# Designing a minibinder against an actinomycete Nudix hydrolase

The target is a Nudix hydrolase domain-containing protein from Actinomycetes.

Target sequence: MAELPRHSVSVAGVVVRDDGRILVIRRADDGRWEPPGGVLELDETFEEGVRREVREETGVAVTVTRLTGVYKNLRRGVVALVFHCTPRTAREVGSSGGASPVDPPVGPRDGEAREVRWMSRDEVERMMLPAYAVRVGDAMARSGVAVRVHDGAVLLDTSAP

Starting binder sequence: SYSRIAIIYAKNHVKYTLKALREGNLEFAKQYIEAVMEDPEKGKYFIELMTAVAEGKEVDLNV

Here is the predicted structure of the unmutated complex.
């Protein structure tokens, strides 16, 4: 009798700044660029997980606005739920008279990200592998939820015409 | 013959590798090749398809 398949669930945020730049991290382990995210914990809602992962990896507090795509990594058995987000202002995160970082200097978190950057769309296309770069375009679409399959590098077309 | 999964991987990686090569993006081409070559069956079919392309043969890259 076969073992039950095991998939993990991850969440990520495509955080879009007012000028159109996208918050991205460079992974410490393989040097690849991707939106901030990670494994969803059992006792979190999707939005809680996105806010936590983005904050932990980048220091940025966000508003989570909508689900924009679902991405299955066939090689690793990961299902990623990706959300459009906007960075929160100091007014939104701080109390009256208290200072909070409005757009803090971003830096790598120990053990997870080597670098954090606000990339233009053009930089995303040049520097991210297609399996991750597509998520930015999907999140910036006006409506709809993309459903895609990939192997960590490229998108996989699994349907015949 | 090849499994369905090997066909999916190999054909998609051929498409992306050829595009990266046409665009001069050798680093992406390298990463696409390395990813598909990790599995012997996928890698074998990928090489077969790439060889056919290099020989000027028509290759159906639709899955």
């Amino acid at each position: 009798m076969a073992e039950l398949p095991r998939h993990s669930v991850s969440v990520a945020g495509v955080v879009v700044r007012d000028d159109g730049r996208i918050l991205v991290i460079r992974r410490a382990d393989d040097g690849r660029w991707e939106p901030p995210g990670g494994v969803l914990e059992l006792d979190e809602t999707f939005e809680e997980g996105v806010r936590r992962e983005v904050r932990e990896e980048t220091g940025v507090a966000v508003t989570v606005t909508r689900l924009t795509g679902v991405y299955k990594n066939l090689r690793r058995g990961v299902v990623a739920l990706v959300f459009h987000c906007t960075p929160r202002t100091a007014r939104e995160v701080g109390s009256s008279g208290g200072a909070s970082p409005v757009d803090p200097p971003v830096g790598p978190r120990d053990g997870e990200a080597r670098e954090v950057r606000w990339m233009s769309r053009d930089e995303v296309e040049r520097m991210m592998l297609p399996a991750y770069a597509v998520r930015v375009g999907d999140a910036m679409a006006r409506s709809g939820v993309a459903v895609r399959v990939h192997d960590g590098a490229v998108l996989l077309d699994t349907s015949a015409p | 013959s090849y499994s369905r999964i090997a066909i999916i991987y190999a054909k998609n990686h051929v498409k992306y590798t050829l595009k990266a090569l046409r665009e001069g993006n050798l680093e992406f081409a390298k990463q696409y090749i390395e990813a598909v070559m990790e599995d012997p069956e996928k890698g074998k079919y990928f090489i077969e398809l790439m060889t056919a392309v290099a020989e000027g043969k028509e290759v159906d890259l639709n899955v």

All structures here are models, and each gain, loss or preservation of binding is computed rather than measured.

## The binder's first two helices

Trial 1 mutates binder His13 to Tyr and Phe28 to Leu. His13, in helix 1, hydrogen-bonds to target Asp151 and rests on Val154; Phe28, in helix 2, covers target Arg126 through Leu129. The pair is computed to be about neutral, so the starting design remains the incumbent, the best so far. Tyr13 keeps the hydrogen bond and adds packing against Asp151, while Leu28 only grazes Leu129. A gain may be offsetting a loss.

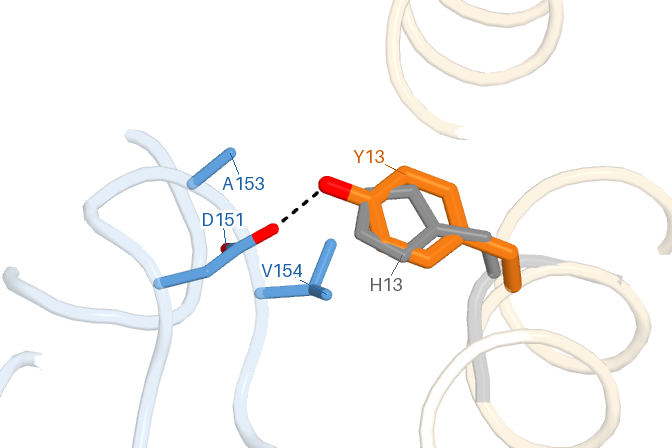
His13 to Tyr beside target Asp151, Ala153 and Val154, with the old side chain gray, the new one orange and the target blue. Each close-up shows one of several predicted models, with close polar atoms joined by dashes; the discussion ignores those that don't recur across predictions.

Trial 2 changes Tyr16 to His and Tyr32 to Leu. Both tyrosines touch target Pro130 and Val154, with Tyr16 also reaching Leu155 and Tyr32 reaching Leu129. The variant is a poorer predicted binder and is dropped. His16 loses Leu155, Leu32 loses Val154, and binder Ile8 and Asn12 shed packing along target Leu156 to Thr158. Shrinking both rings may leave this nonpolar patch underfilled.

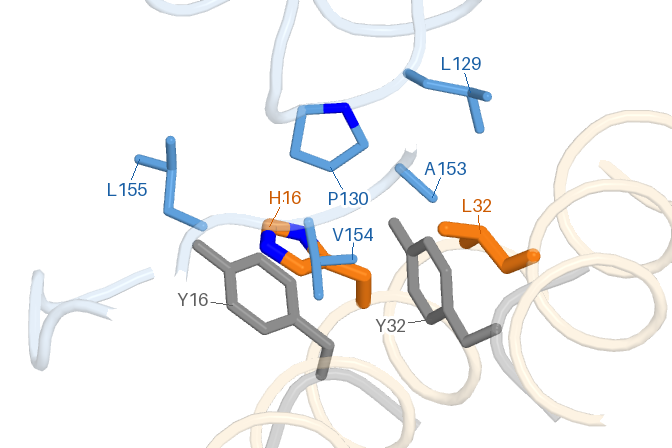
Tyr32 to Leu and Tyr16 to His near target Leu129, Pro130, Val154 and Leu155.

Trial 3 combines His13 to Tyr, Tyr16 to His and Phe28 to Leu with Tyr9 to Leu. Tyr9 lies against target Leu74, Asp151 and Leu156 and hydrogen-bonds to the Arg75 backbone. This set is computed to be favorable, and all four mutations enter the incumbent. Leu9 gives up Leu74 and Arg75 but meets Val154, while Tyr13 adds target Ala153 and His16 adds Pro161. Binder Asn12 and Asn25 gain hydrogen bonds to the backbones of target Leu155 and Arg126, and binder Lys42 pairs with Asp151. The smaller residue at 9 may let the helix settle differently, though no mutation is tested alone.

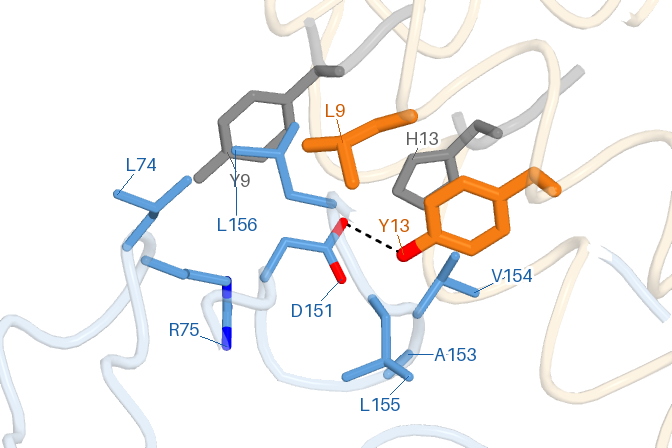
Tyr9 to Leu and His13 to Tyr among target Leu74, Arg75, Asp151, Val154 and Leu156.

Trial 4 changes Arg4, which has no lasting target contact, to Pro, and Tyr32, on target Leu129, Pro130 and Val154, to Leu. A stronger binder is expected, and both are carried forward. Pro4 stays clear of the target, though proline can suit the start of a helix. Leu32 keeps Leu129 and Pro130, and binder Leu28 now settles on Leu129, suggesting a snug nonpolar cluster. Leu32 also appeared in trial 2, so its value may depend on the accompanying mutations.

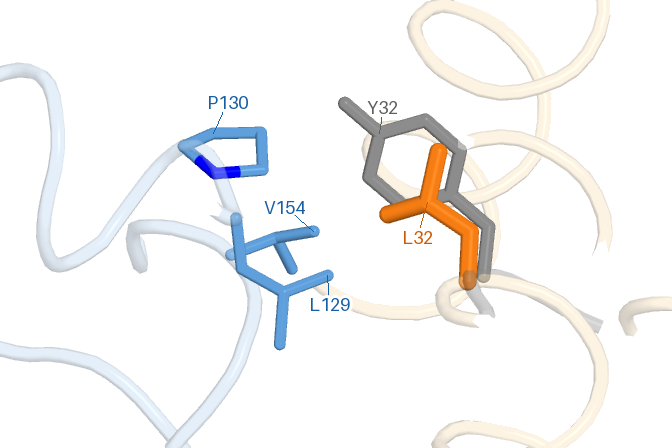
Tyr32 to Leu beside target Leu129, Pro130 and Val154.

## Polar contacts and the nonpolar patch

Trial 5 makes Lys15 to Phe, Asn25 to Glu, Glu38 to Tyr and Lys42 to Tyr. Lys15 touches target Ala160, Asn25 bonds to the Arg126 backbone, and Glu38 and Lys42 form salt bridges with target Arg75 and Asp151. The result is a much poorer predicted binder, and the incumbent stands. Glu25 gains a salt bridge to Arg126, but Phe15 loses contact and the tyrosines only brush the former charge partners. The new ion pair probably cannot repay these losses.

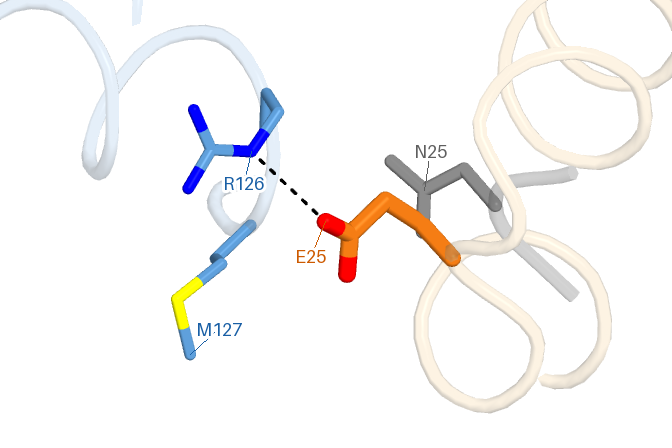
Asn25 to Glu near target Arg126 and Met127.

Trial 6 tests Leu9 to Ile, Leu28 to Glu, Leu32 to Trp and Val63 to Leu. Leu9 contacts target Asp151 and Leu156, both helix 2 leucines contact Leu129, and the terminal Val63 touches Thr158. The combination is computed to be strongly unfavorable and is discarded. No reliable bound arrangement emerges. Placing a charge and a bulky ring against nonpolar Leu129 is one plausible cause.

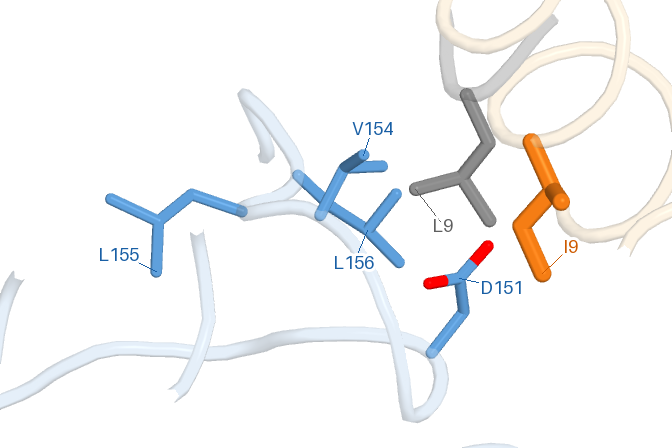
Leu9 to Ile near target Asp151, Val154 and Leu156.

Trial 7 changes Leu9 to His, Gln31 to His, Glu38 to Leu and Val63 to Ile. Leu9, Glu38 and Val63 hold the contacts just described, while Gln31 skims target Gly31, Arg32, Met127 and Leu129. Far weaker binding is expected, so nothing is kept. The model cannot place this binder with confidence either. Leucine cannot pair with Arg75, and histidine may be too polar beside Leu156.

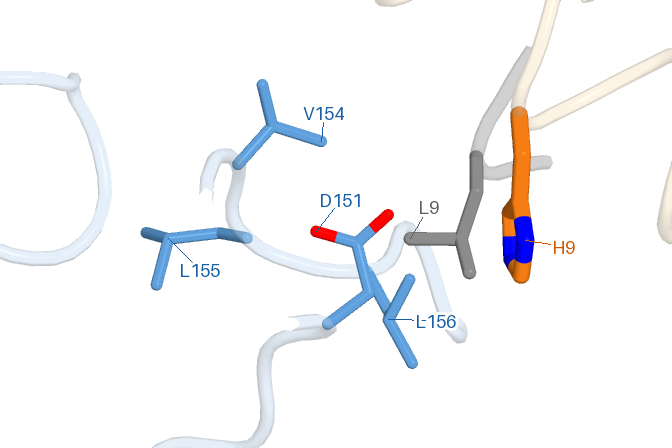
Leu9 to His near target Asp151, Val154 and Leu156.

Trial 8 makes Asn12 to Thr, Tyr13 to Glu, Asn25 to His and Leu28 to Val. Asn12 hydrogen-bonds to the backbone of target Leu155 and Asp157, Tyr13 to Asp151, and Asn25 to the Arg126 backbone; Leu28 rests on Leu129. This is a far poorer predicted binder and is set aside. Val28 still reaches Leu129, but those hydrogen bonds disappear. Glu13 also brings negative charge close to Asp151, which probably repels it.

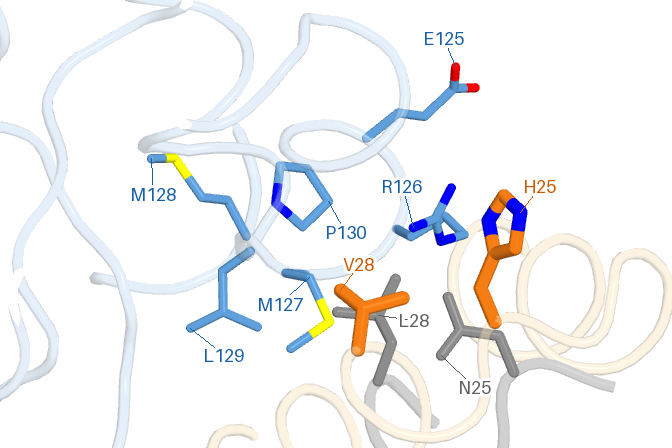
Leu28 to Val and Asn25 to His along target Glu125 to Pro130.

## Helix 1 and its surroundings

Trial 9 changes only Ala6 to Ile, at a helix 1 position without steady target contact. The variant is a better predicted binder and becomes the incumbent. Ile6 does not engage the target either, so contacts cannot explain the gain. The larger side chain might improve packing within the binder.

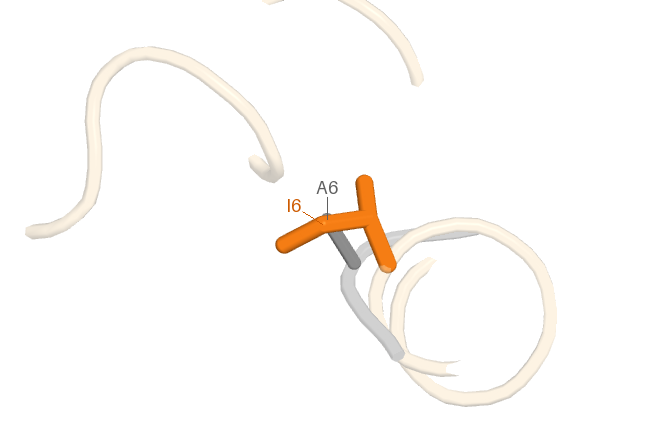
Ala6 to Ile, with no target residue near enough to draw.

Trial 10 tests Ile5 to Trp, Tyr13 to Met, Glu38 to Gln and Val63 to Asn. Ile5 touches target Leu156, Tyr13 spans Asp151, Ala153 and Val154, Glu38 pairs with Arg75, and Val63 meets Thr158. The set is computed to be highly unfavorable and is rejected. Trp5 adds target Leu74 and Asn63 keeps Thr158, but Met13 retains only Val154, and Gln38 reduces the salt bridge to a hydrogen bond. The extra nonpolar contact seems not to make up for weaker polar ones.

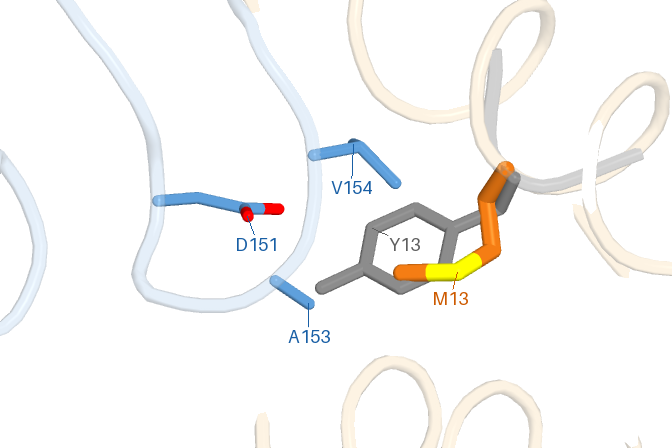
Tyr13 to Met beside target Asp151, Ala153 and Val154.

Trial 11 mutates Glu23 to Pro at the end of helix 1, where the glutamate has no persistent target contact. A much weaker binder is expected, and Glu23 stays. Pro23 makes no contact either, yet binder Lys15, His16 and Asn25 lose their holds on target Ala160, Pro161 and Arg126, respectively. Proline lacks the backbone NH that a helix needs here, so it probably distorts the helix and the following loop.

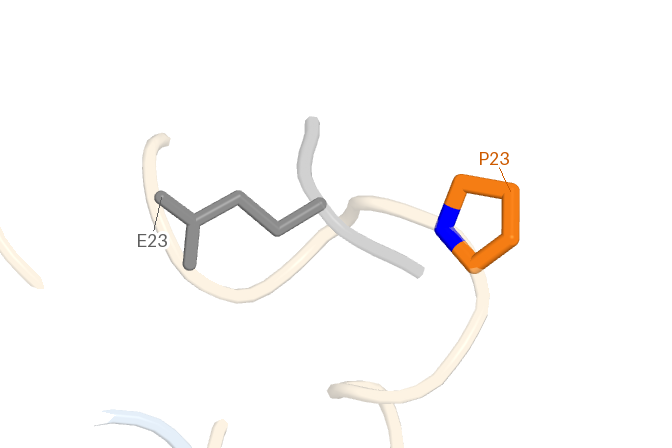
Glu23 to Pro, with the old binder laid onto the new pose and no target residue close enough to show.

Trial 12 makes Asn12 to Lys, Tyr13 to Phe, Leu28 to His and Val63 to Thr. Asn12 and Tyr13 hydrogen-bond to the target backbone and Asp151, respectively, while Leu28 and Val63 touch target Leu129 and Thr158. The variant is a much poorer predicted binder and is not kept. Lys12 loses the backbone bonds, and Phe13 preserves the packing but has no hydroxyl for Asp151. His28 trades Leu129 for Arg126, and Thr63 disengages. Filling the same space appears insufficient without the polar groups, though the four effects are inseparable.

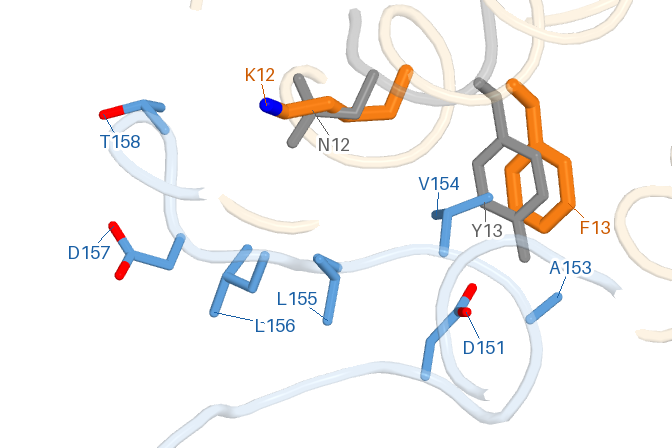
Asn12 to Lys and Tyr13 to Phe along target Asp151 and Ala153 to Thr158.

Trial 13 combines Leu9 to Arg, Glu23 to Pro, Glu38 to Leu and Val63 to His. Leu9 sits on target Asp151 and Leu156, Glu23 has no steady partner, Glu38 pairs with Arg75, and Val63 touches Thr158. Far weaker binding is expected, leaving the incumbent in place. Arg9 forms no salt bridge with Asp151, Leu38 merely leans on Arg75, and His63 loses contact. Pro23 was very costly alone and could explain much of this.

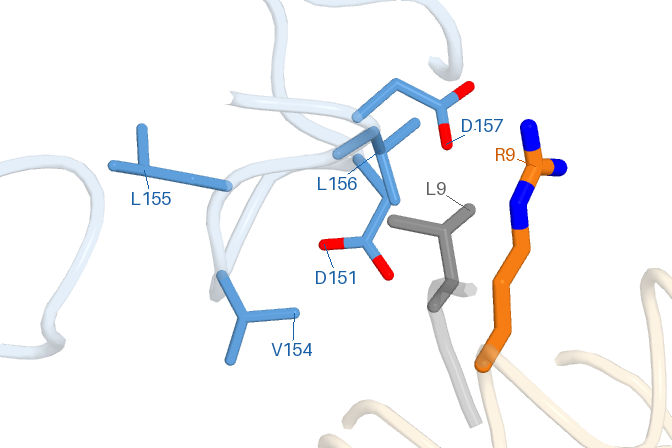
Leu9 to Arg near target Asp151, Val154 and Leu156.

## The edges of the interface

Trial 14 changes Asn25, the loop residue bonded to the target Arg126 backbone, to Met, and Glu38, the partner of Arg75, to Ile. The pair is computed to be very unfavorable and is dropped. The complex has no dependable predicted pose. Neither nonpolar side chain can reproduce the old polar interaction, so both may contribute.

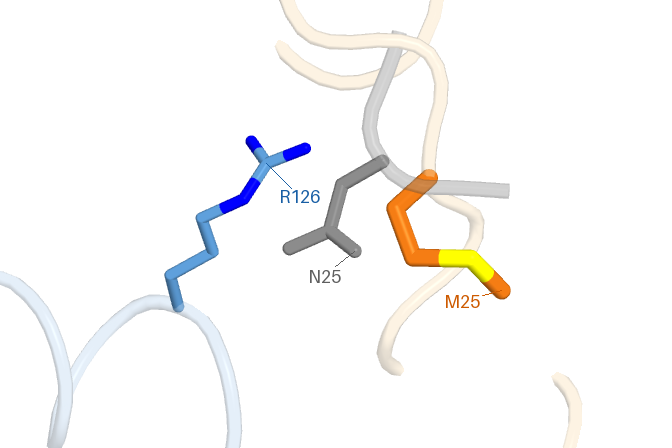
Asn25 to Met near target Arg126, with the variant laid onto the earlier design's pose.

Trial 15 changes Val63, on target Thr158, to Ile. Predicted binding is essentially unchanged, and the incumbent keeps valine. Ile63 makes the same contact, suggesting that the chain end tolerates an extra carbon without profiting from it.

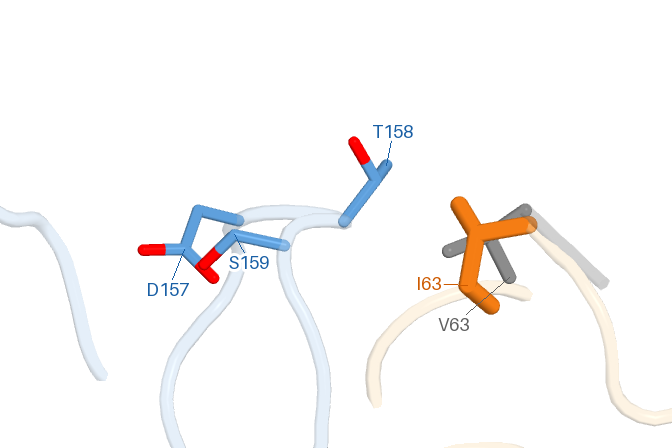
Val63 to Ile beside target Asp157, Thr158 and Ser159.

Trial 16 changes Ile8, on target Leu156, to Leu. The variant is a poorer predicted binder, so Ile8 remains. Leu8 still touches Leu156, but binder Ile5 loses that contact, Asn12 loses its bond to target Asp157, and Lys15 leaves Ala160. Because the two side chains are isomers, shape is the likely cause: different branching may shift helix 1 against the target.

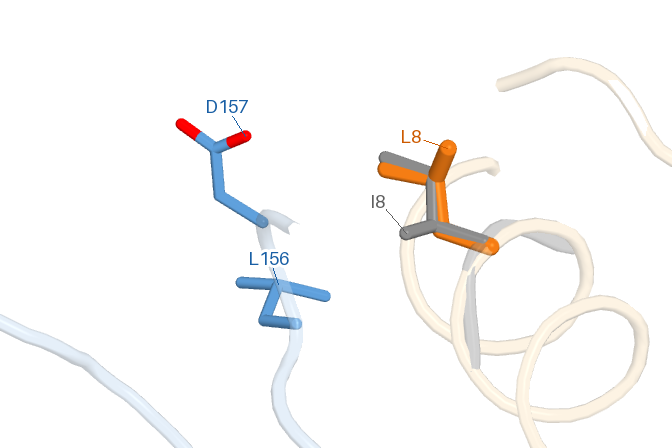
Ile8 to Leu beside target Leu156 and Asp157.

Trial 17 tests Leu9 to Lys, Leu28 to Gln, Gln31 to Tyr and Lys42 to Tyr. Leu9 meets target Asp151 and Leu156, Leu28 meets Leu129, Gln31 lies loosely near Arg32 and Leu129, and Lys42 pairs with Asp151. A far weaker binder is expected, and none is adopted. Lys9 takes over the salt bridge as Tyr42 disengages, Gln28 bonds to the target backbone at Arg126 and Met128, and Tyr31 rests on Arg32 and Leu129. However, binder Asn12, Lys15 and His16 lose contacts along the target's tail, so the new interactions may displace helix 1.

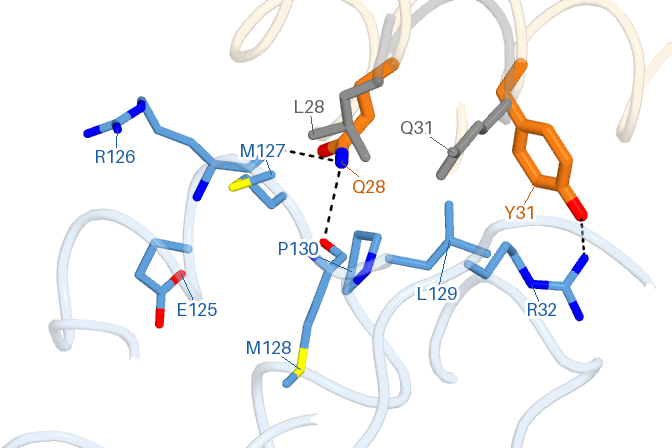
Leu28 to Gln and Gln31 to Tyr near target Arg32 and Glu125 to Pro130.

Trial 18 makes Asn12 to Phe, Lys15 to Leu, Gln31 to Phe and Glu38 to Met. Asn12 bonds to the target backbone, Lys15 lies on target Ala160 and Pro161, Gln31 skims the Arg32 region, and Glu38 pairs with Arg75. The set is computed to be strongly unfavorable and is discarded. No trustworthy binding mode is found. Making all four nonpolar probably removes interactions that orient the binder.

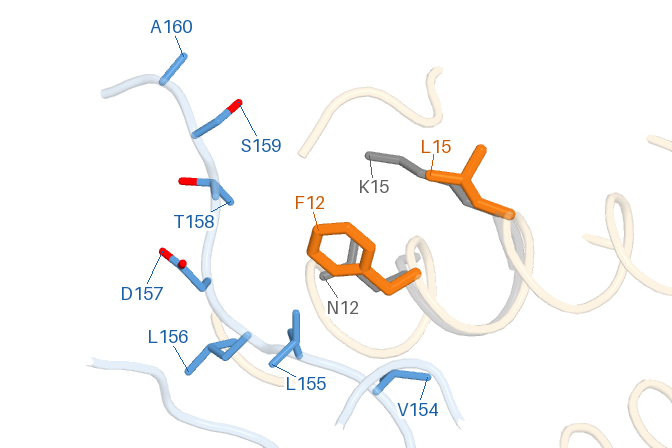
Asn12 to Phe and Lys15 to Leu along target Val154 to Ala160.

## What the target asks of a binder

The overall best is the trial 9 design, a far better predicted binder than the start, with a confidently modelled interface. It carries Pro4, Ile6, Leu9, Tyr13, His16, Leu28 and Leu32.

Final binder sequence: SYSPIIIILAKNYVKHTLKALREGNLELAKQLIEAVMEDPEKGKYFIELMTAVAEGKEVDLNV

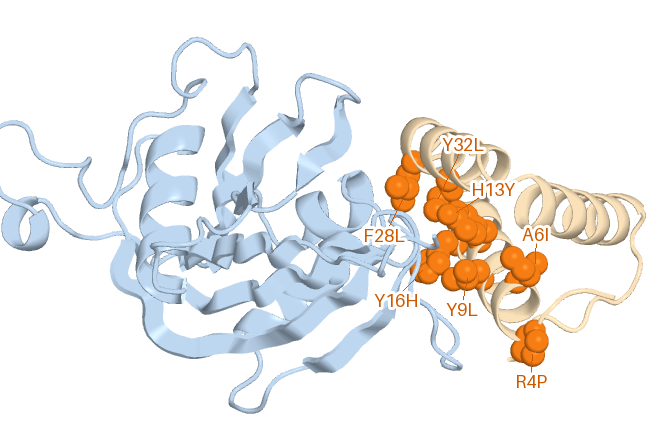
The final complex, with the target pale blue, the binder pale orange and the side chains that differ from the start as orange spheres.

The predictions favor a helix 1 fitted closely to the target's C-terminal stretch. Aliphatic binder residues Ile5, Ile8 and Leu9 surround target Leu156, with isoleucine preferred over leucine at 8. Asn12 offers an amide to the target backbone, and Tyr13 combines a ring over Ala153 and Val154 with a hydroxyl for Asp151. Binder Lys15 and His16 reach target Pro161, and on helix 2, Leu28 and Leu32 cover target Leu129.

Around this core, the models favor binder Glu38 opposite target Arg75, Lys42 opposite Asp151, and Asn25 against the Arg126 backbone. These preferences come from grouped mutations, so their individual weights are uncertain. Away from the target, isoleucine is favored over alanine at binder position 6, while position 63 accepts valine or isoleucine.

The predictions argue against proline at 23 and, less directly, against an acid facing Asp151, polar replacements for Leu9 or Leu28, and trading hydrogen bonds or salt bridges for nonpolar bulk.